Side-chain swaps in a minibinder against an XRE family regulator

The target was an XRE family transcriptional regulator from Streptosporangiales.

Target sequence: MPTSPSSSAQVARQQLGDQLRNMRRDARLTGREFARQAGWADATNVTKVEKAQRTITPDHVRLWCRICGQPPEREAELLAEQESVSQMWQTYAQLAKSAGGGLKARQERLRDRYWRVKRQRTYQTKVIPGLLQTEAMMTFYLTQARVEQHLERDDVAEAVIARMDRQGALNRLDALWGFILEEDVLWYRPGPADVHREQLRYLINMIDSGRQNIFLGVIPRDIDRHGVIPGEAFIMDDDTLVTVELISGYLRLTRPDEIRMYGEAWDRLLSIAVHGRQARYLMERALGALG

Starting binder: SKISEKAKNILQKVMFTEKNLEVVLKLAKEAKEIIKKEGSSKEIKELIEATEEVIEEAEEKIANGEPFIDIEAYLKLLEKLKKQ

Predicted complex (target, then binder):
Amino acid sequence: MPTSPSSSAQVARQQLGDQLRNMRRDARLTGREFARQAGWADATNVTKVEKAQRTITPDHVRLWCRICGQPPEREAELLAEQESVSQMWQTYAQLAKSAGGGLKARQERLRDRYWRVKRQRTYQTKVIPGLLQTEAMMTFYLTQARVEQHLERDDVAEAVIARMDRQGALNRLDALWGFILEEDVLWYRPGPADVHREQLRYLINMIDSGRQNIFLGVIPRDIDRHGVIPGEAFIMDDDTLVTVELISGYLRLTRPDEIRMYGEAWDRLLSIAVHGRQARYLMERALGALG
Amino acid sequence: SKISEKAKNILQKVMFTEKNLEVVLKLAKEAKEIIKKEGSSKEIKELIEATEEVIEEAEEKIANGEPFIDIEAYLKLLEKLKKQ
Repeated sequence: MPTSPSSSAQVARQQLGDQLRNMRRDARLTGREFARQAGWADATNVTKVEKAQRTITPDHVRLWCRICGQPPEREAELLAEQESVSQMWQTYAQLAKSAGGGLKARQERLRDRYWRVKRQRTYQTKVIPGLLQTEAMMTFYLTQARVEQHLERDDVAEAVIARMDRQGALNRLDALWGFILEEDVLWYRPGPADVHREQLRYLINMIDSGRQNIFLGVIPRDIDRHGVIPGEAFIMDDDTLVTVELISGYLRLTRPDEIRMYGEAWDRLLSIAVHGRQARYLMERALGALG
Repeated sequence: SKISEKAKNILQKVMFTEKNLEVVLKLAKEAKEIIKKEGSSKEIKELIEATEEVIEEAEEKIANGEPFIDIEAYLKLLEKLKKQ
């Protein structure tokens, strides 16, 4: 039985299983008849795969397509969906194993993402986006991550250097970088006041620099939102990938229908965000409160 | 002959609108009219042309029921906007 920690991942697995069941039914095969052709003793494995009570593997997809007479185009679609579903949920423990275990390796793996995109949009509700963090803020957050994840190796300094190198992507002439922050992000103070003051000055200076490839918007706390409800924070790469960070890991969403939902959410959030001078004013107010 | 912060801010919002092509069209047309009143230098004329290409693409995509402006139209707009 699958032991997925996320209900969204279980729903996606069930939807894939439903497609396999519908394929078998459309071929007019009973579970027993399918099992015979698969070389299985009874229909139990058929039922478990189709109900996502067992991990659906690429071999399962190939087997269903072969027995049910599906064309290569359909098989390729389902194999792509199976890969998306199998990698939708990733825990930090799994990422640590695959990346060699350190914070530096994680930061370096993400580098290709930032040099590949043409437009990245980031919505944040609680933290300063990594691409906008000062060195001191990076050091603070990565130190906390090491503590919280119980990492014995202390490679925070190397990870900060790798993350700073990644920020060079903001200077690309062929890329657009959008950020929408709930105003509360400017006010949260999980670390030292001087680190937060420097961080807020950095954001203000970014607005003052007039960098037109960077959109830096803020949703004010005290407005009529016209039904625009804050959801989870996310990072959206072009129209191909959305990632959602959780405490224990993150979700990778690659299905076009899901990506469209985040694009629509982005447009709703954008409709109530302020930028330029108005965003600068909100940053100045938060900075002034730090005294 | 630099353009106003208002025009720049509108064009920034255009380039970051994902699917709402009616909003793209409205804002790009507004920015174009503002920019036309602010000057006629070569750089401004090129910016107006890039903005018009976004408008034309948005109109075509709406007519065809297609969901996205080609990102290259936005990157061309960015290139001309940086010269302001």

Every structure and binding outcome described here was predicted by computer, and none was measured.

The first mutant carried F16S in binder helix 1, where the phenylalanine lay against target residues R119, R121, L176, W177, G178 and F215. Predicted binding was far weaker, and the starting binder remained the working design. No reliable complex emerged, probably because serine could not fill the space left by the ring.

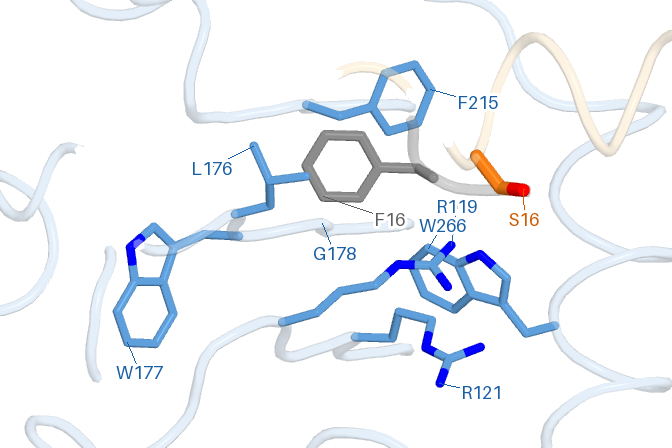
F16S near target L176, W177 and F215, with the old side chain gray, the new one orange and target residues blue. Throughout, dashed lines are the polar contacts of just the one model drawn; a bond that most other predictions lack is treated as absent in the text.

In binder helix 4, Y74V replaced a tyrosine resting on target R119. Predicted binding hardly changed, and the swap was set aside. Valine only grazed target R119 and L176, suggesting that the tyrosine ring contributed little.

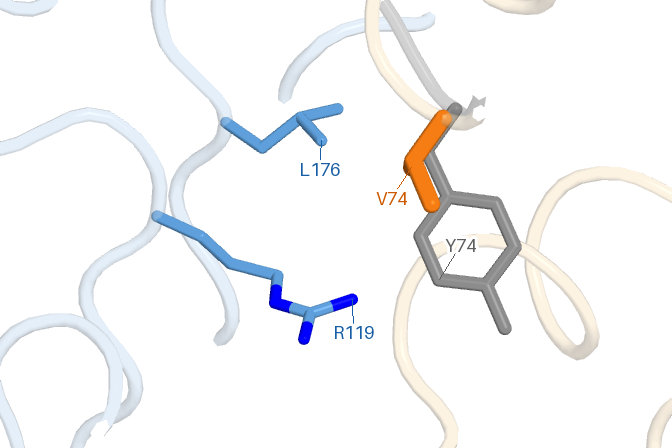
Y74V beside target R119 and L176.

K82Q altered a helix 4 lysine that brushed target L173, Q212 and N213. Predicted binding was stronger, and this mutant became the working design. Glutamine made the same faint contacts, so they do not explain the gain.

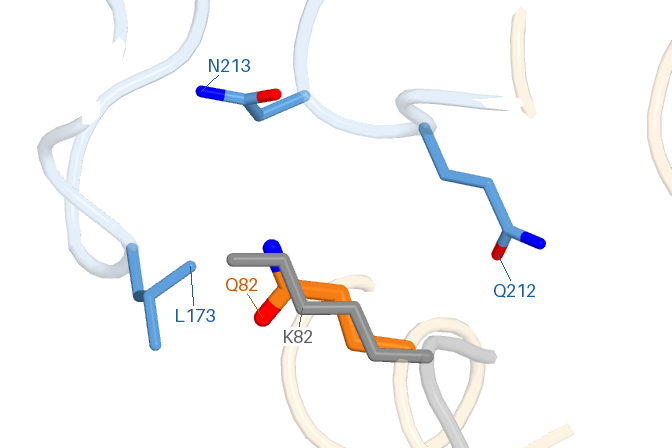
K82Q with target L173, Q212 and N213.

M15S and E18Q came together. The helix 1 methionine touched target L176 and made a backbone hydrogen bond to R119, while the loop glutamate formed salt bridges with target R119 and R121. The pair greatly weakened predicted binding and was dropped. Binder S15 kept the backbone bond but lost the packing, and Q18 exchanged the bridges for a hydrogen bond to the backbone of target G263. Either swap could have been responsible.

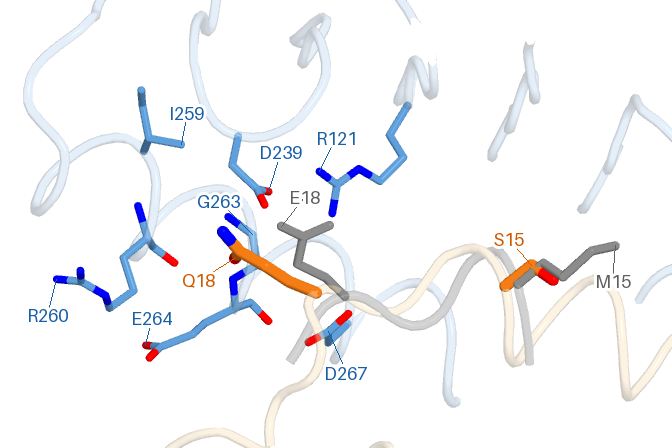
E18Q and M15S, with target R121, G263 and D267.

Q12M replaced a helix 1 glutamine that hydrogen-bonded to the backbone of target I214. The mutant was predicted to bind more weakly, so glutamine stayed. Methionine lay against target Q212 and F215, but this packing apparently could not make up for the hydrogen bond.

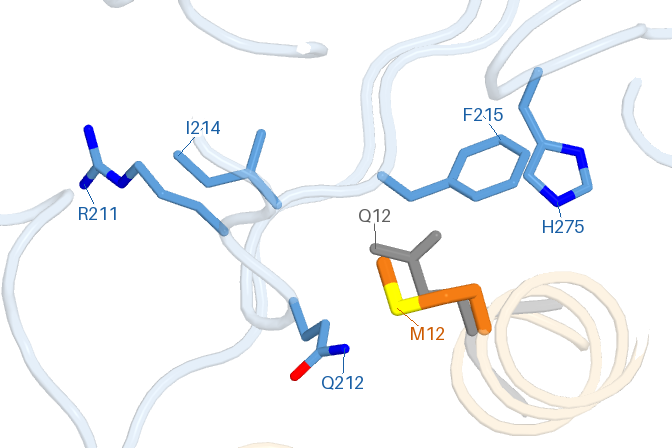
Q12M among target Q212, I214 and F215.

The neighboring swap, K13M, changed a lysine in contact with target L270. Predicted binding held level, and lysine was retained. Methionine reached target F215 and H275 as well, while binder N9 lost its backbone hydrogen bond to H275.

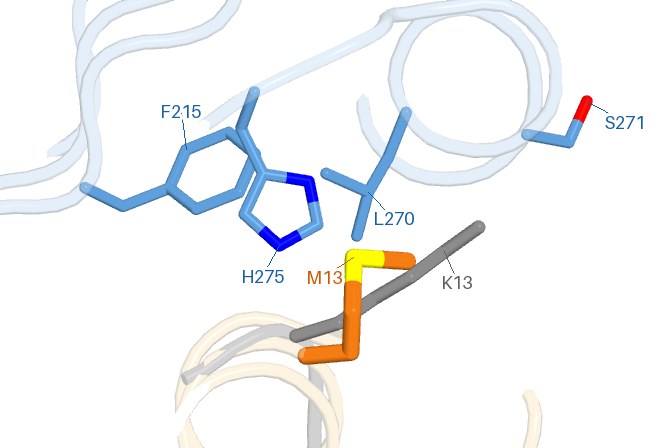
K13M near target F215, L270 and H275.

E18K reversed the charge of the loop residue bridging target R119 and R121. Much weaker predicted binding ruled it out. Although lysine formed a salt bridge with target D239, it lost both arginine bridges and put a positive charge near R121, which likely repelled it.

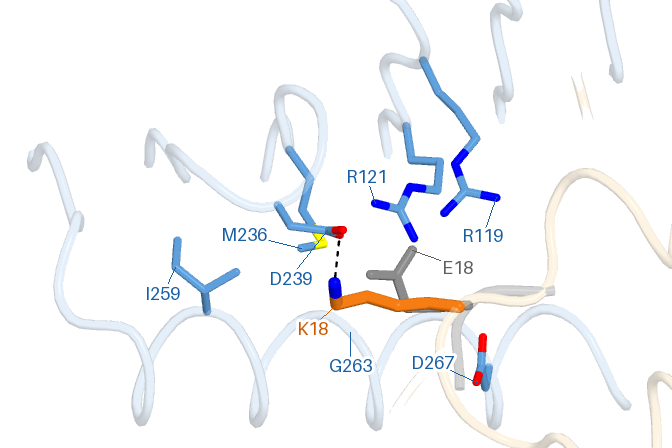
E18K with target R119, R121 and D239.

Another mutant combined M15D and E18N, replacing the methionine on target L176 and the glutamate paired with the two target arginines. Predicted binding fell sharply, and neither swap was kept. No dependable complex was available to interpret. A charge beside a hydrophobic leucine was one plausible cost, but the effects of the two swaps could not be separated.

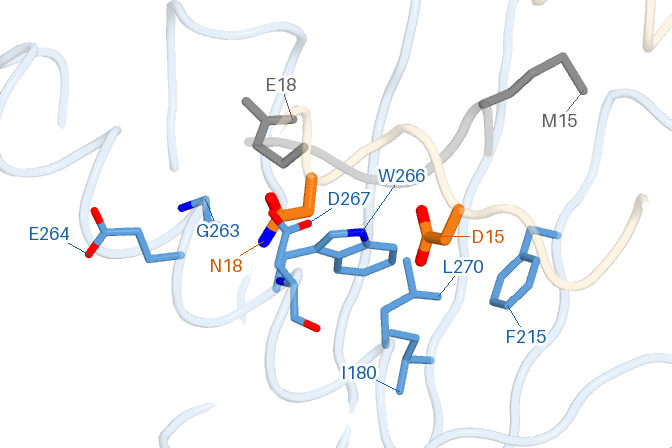
E18N and M15D overlaid on the earlier design's pose, with target F215, W266 and D267.

T17W was paired with L78I. The loop threonine skimmed target R119, D267 and L270, and the helix 4 leucine sat against target L176, Q212 and N213. This mutant was far weaker in predicted binding and was discarded. Its placement on the target was uncertain. Tryptophan may have crowded the loop, or the branched isoleucine may have fitted its helix poorly.

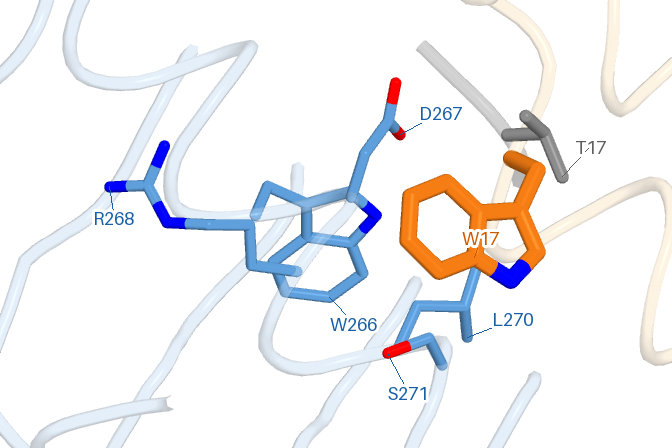
T17W overlaid on the earlier design's pose, near target D267, L270 and S271.

L81I reshaped a helix 4 side chain that leaned on target Q212. It made no appreciable difference to predicted binding, and leucine stayed. Isoleucine preserved the contact, so a hydrophobic residue of the same size seemed sufficient.

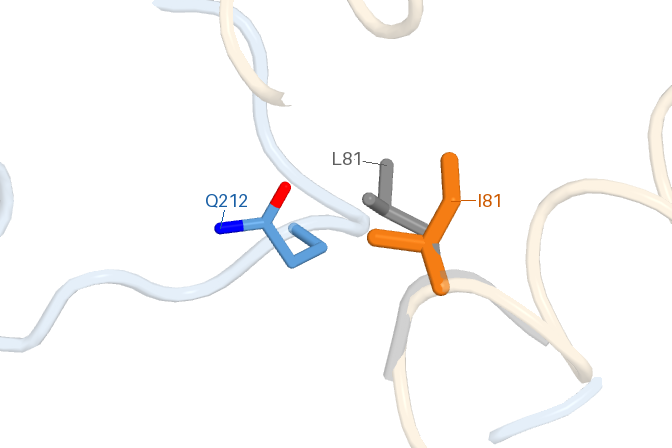
L81I beside target Q212.

L78A shortened the leucine lying against target L176, Q212 and N213. Predicted binding strengthened, and the swap joined K82Q in the working design. Alanine scarcely reached those residues, and binder M15 lost its packing against L176. However, binder L75 now met target A175, binder K19 met target G263, and binder Q82 hydrogen-bonded to the backbone of target G210. Removing bulk may have let the binder settle into a better fit.

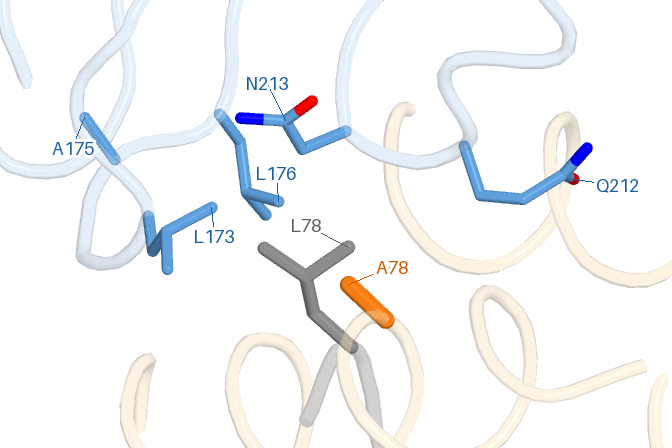
L78A with target A175, L176, Q212 and N213.

Back in the binder loop, E18D trimmed one carbon from the glutamate that bridged target R119 and R121. Predicted binding stayed about the same, and glutamate was kept. Aspartate held the salt bridge to R121, lost the one to R119 and sat near the like charge of target D267. A new backbone hydrogen bond between binder T17 and target R119 may have helped offset those costs.

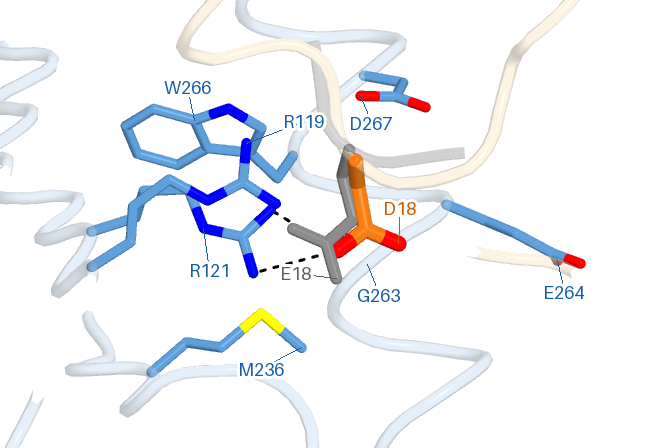
E18D with target R119, R121 and D267.

The next mutant combined A78L with L81Q, restoring leucine where alanine made little contact and replacing the leucine on target Q212. Predicted binding became much weaker, and the pair was rejected. No convincing complex was obtained. Because the previous working design had docked with L78 and differed only at position 81, the polar glutamine was the likely cause of that loss.

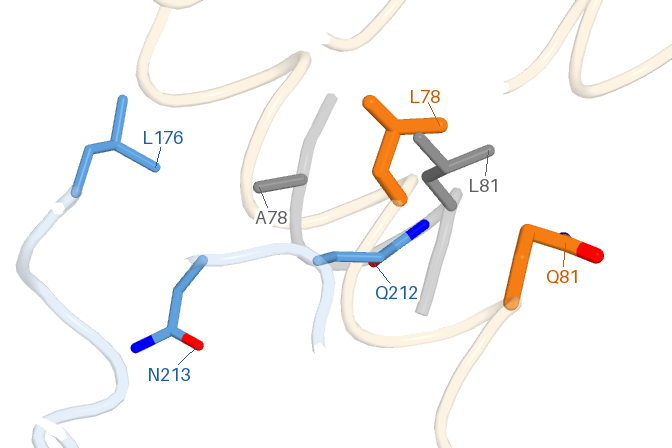
A78L and L81Q near target L176, Q212 and N213.

Q82H exchanged a glutamine that by now touched target Q212 and hydrogen-bonded to the backbones of G210 and Q212. The prediction was for weaker binding, so glutamine remained. Histidine made neither bond and only brushed Q212, presumably because its rigid ring could not reproduce the reach of the flexible amide side chain.

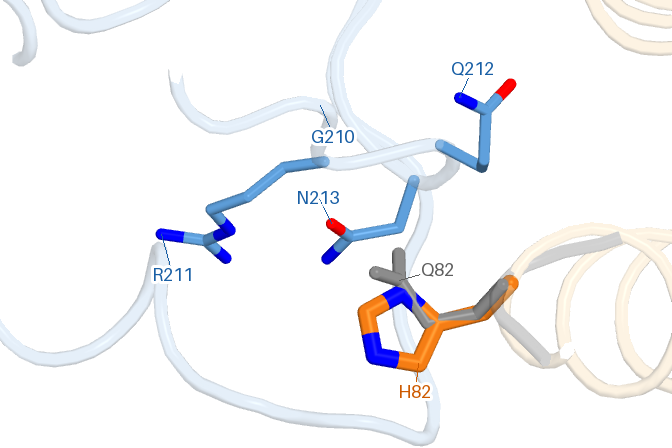
Q82H with target G210 and Q212.

K13M was tried again, now alongside A78, with the lysine still resting on target L270. Predicted binding was essentially unchanged, and the swap was left out. Methionine again added contacts with target F215 and H275, showing that more contact need not improve a design.

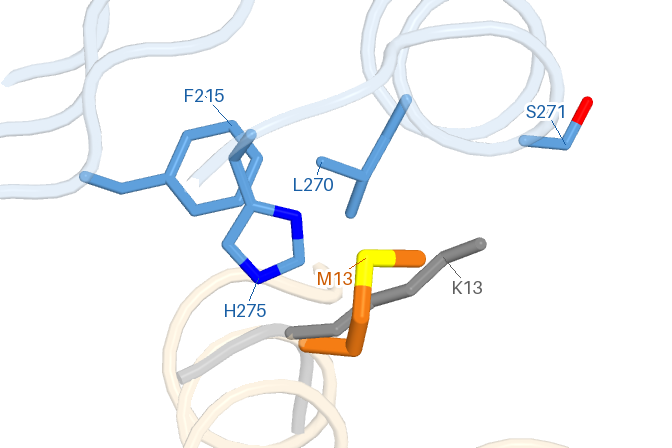
K13M beside target F215, L270 and H275.

E18S and K19V changed adjacent loop residues. The glutamate bridged target R119 and R121, and the lysine lay along target G263 and E264. Together the swaps gave stronger predicted binding, and both entered the working design. Serine hydrogen-bonded to R121, valine kept the lysine's packing, and both retained their backbone hydrogen bonds to target D267. Binder T17 also gained a backbone hydrogen bond to target R119. The smaller side chains may have let the loop seat well without salt bridges, although neither swap could be credited alone.

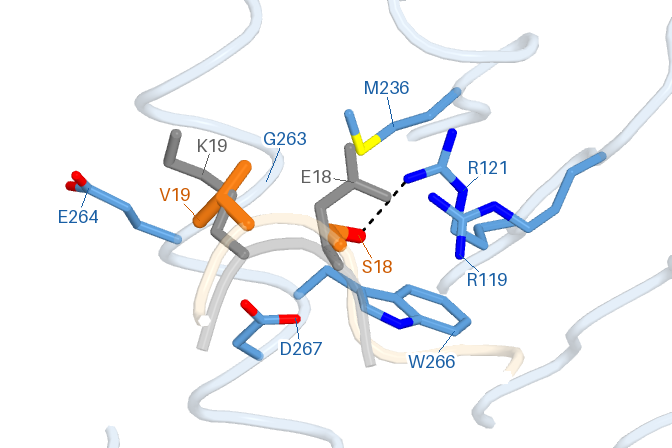
E18S and K19V with target R121, G263, E264 and D267.

The best design overall carried E18S, K19V, L78A and K82Q. Its interface was modelled with confidence, and its predicted binding was far stronger than that of the starting binder.

Final binder: SKISEKAKNILQKVMFTSVNLEVVLKLAKEAKEIIKKEGSSKEIKELIEATEEVIEEAEEKIANGEPFIDIEAYLKLAEKLQKQ

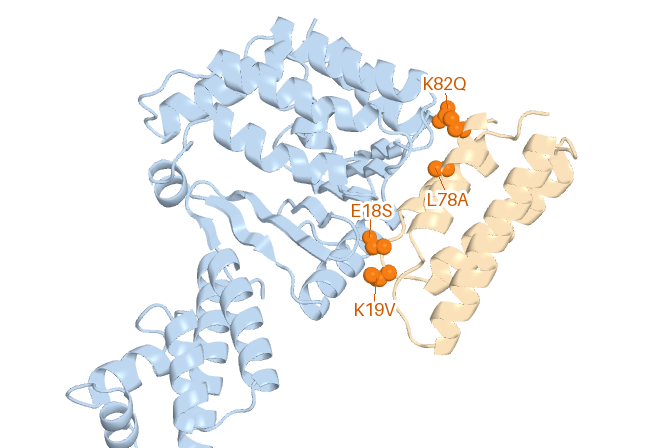
The whole final complex, with the target pale blue, the binder pale orange and the side chains that differ from the start as orange spheres.

Against this target, the predictions favor a large hydrophobic ring at binder position 16, lying on target L176, W177, G178 and F215. They also favor glutamines at binder positions 12 and 82, whose amides can hydrogen-bond to the target backbone at G210, Q212 and I214. Binder residues 15 to 20 supply backbone hydrogen bonds to target R119, W266 and D267. Within that stretch, position 18 suits a partner for target R121, either an acidic residue or, better, serine with valine at 19. In helix 4, the predictions prefer a small residue at 78 and leucine or isoleucine at 81, while positions 13 and 74 tolerated the swaps tried.

The changes to avoid are a small polar residue at binder position 16, a positive charge at 18, a polar residue at 81, and side chains at 12 or 82 that give up the bonds to the target backbone. Polar replacements at 15, amides at 18, tryptophan at 17 and isoleucine at 78 also deserve caution, though each was tried only as part of a pair.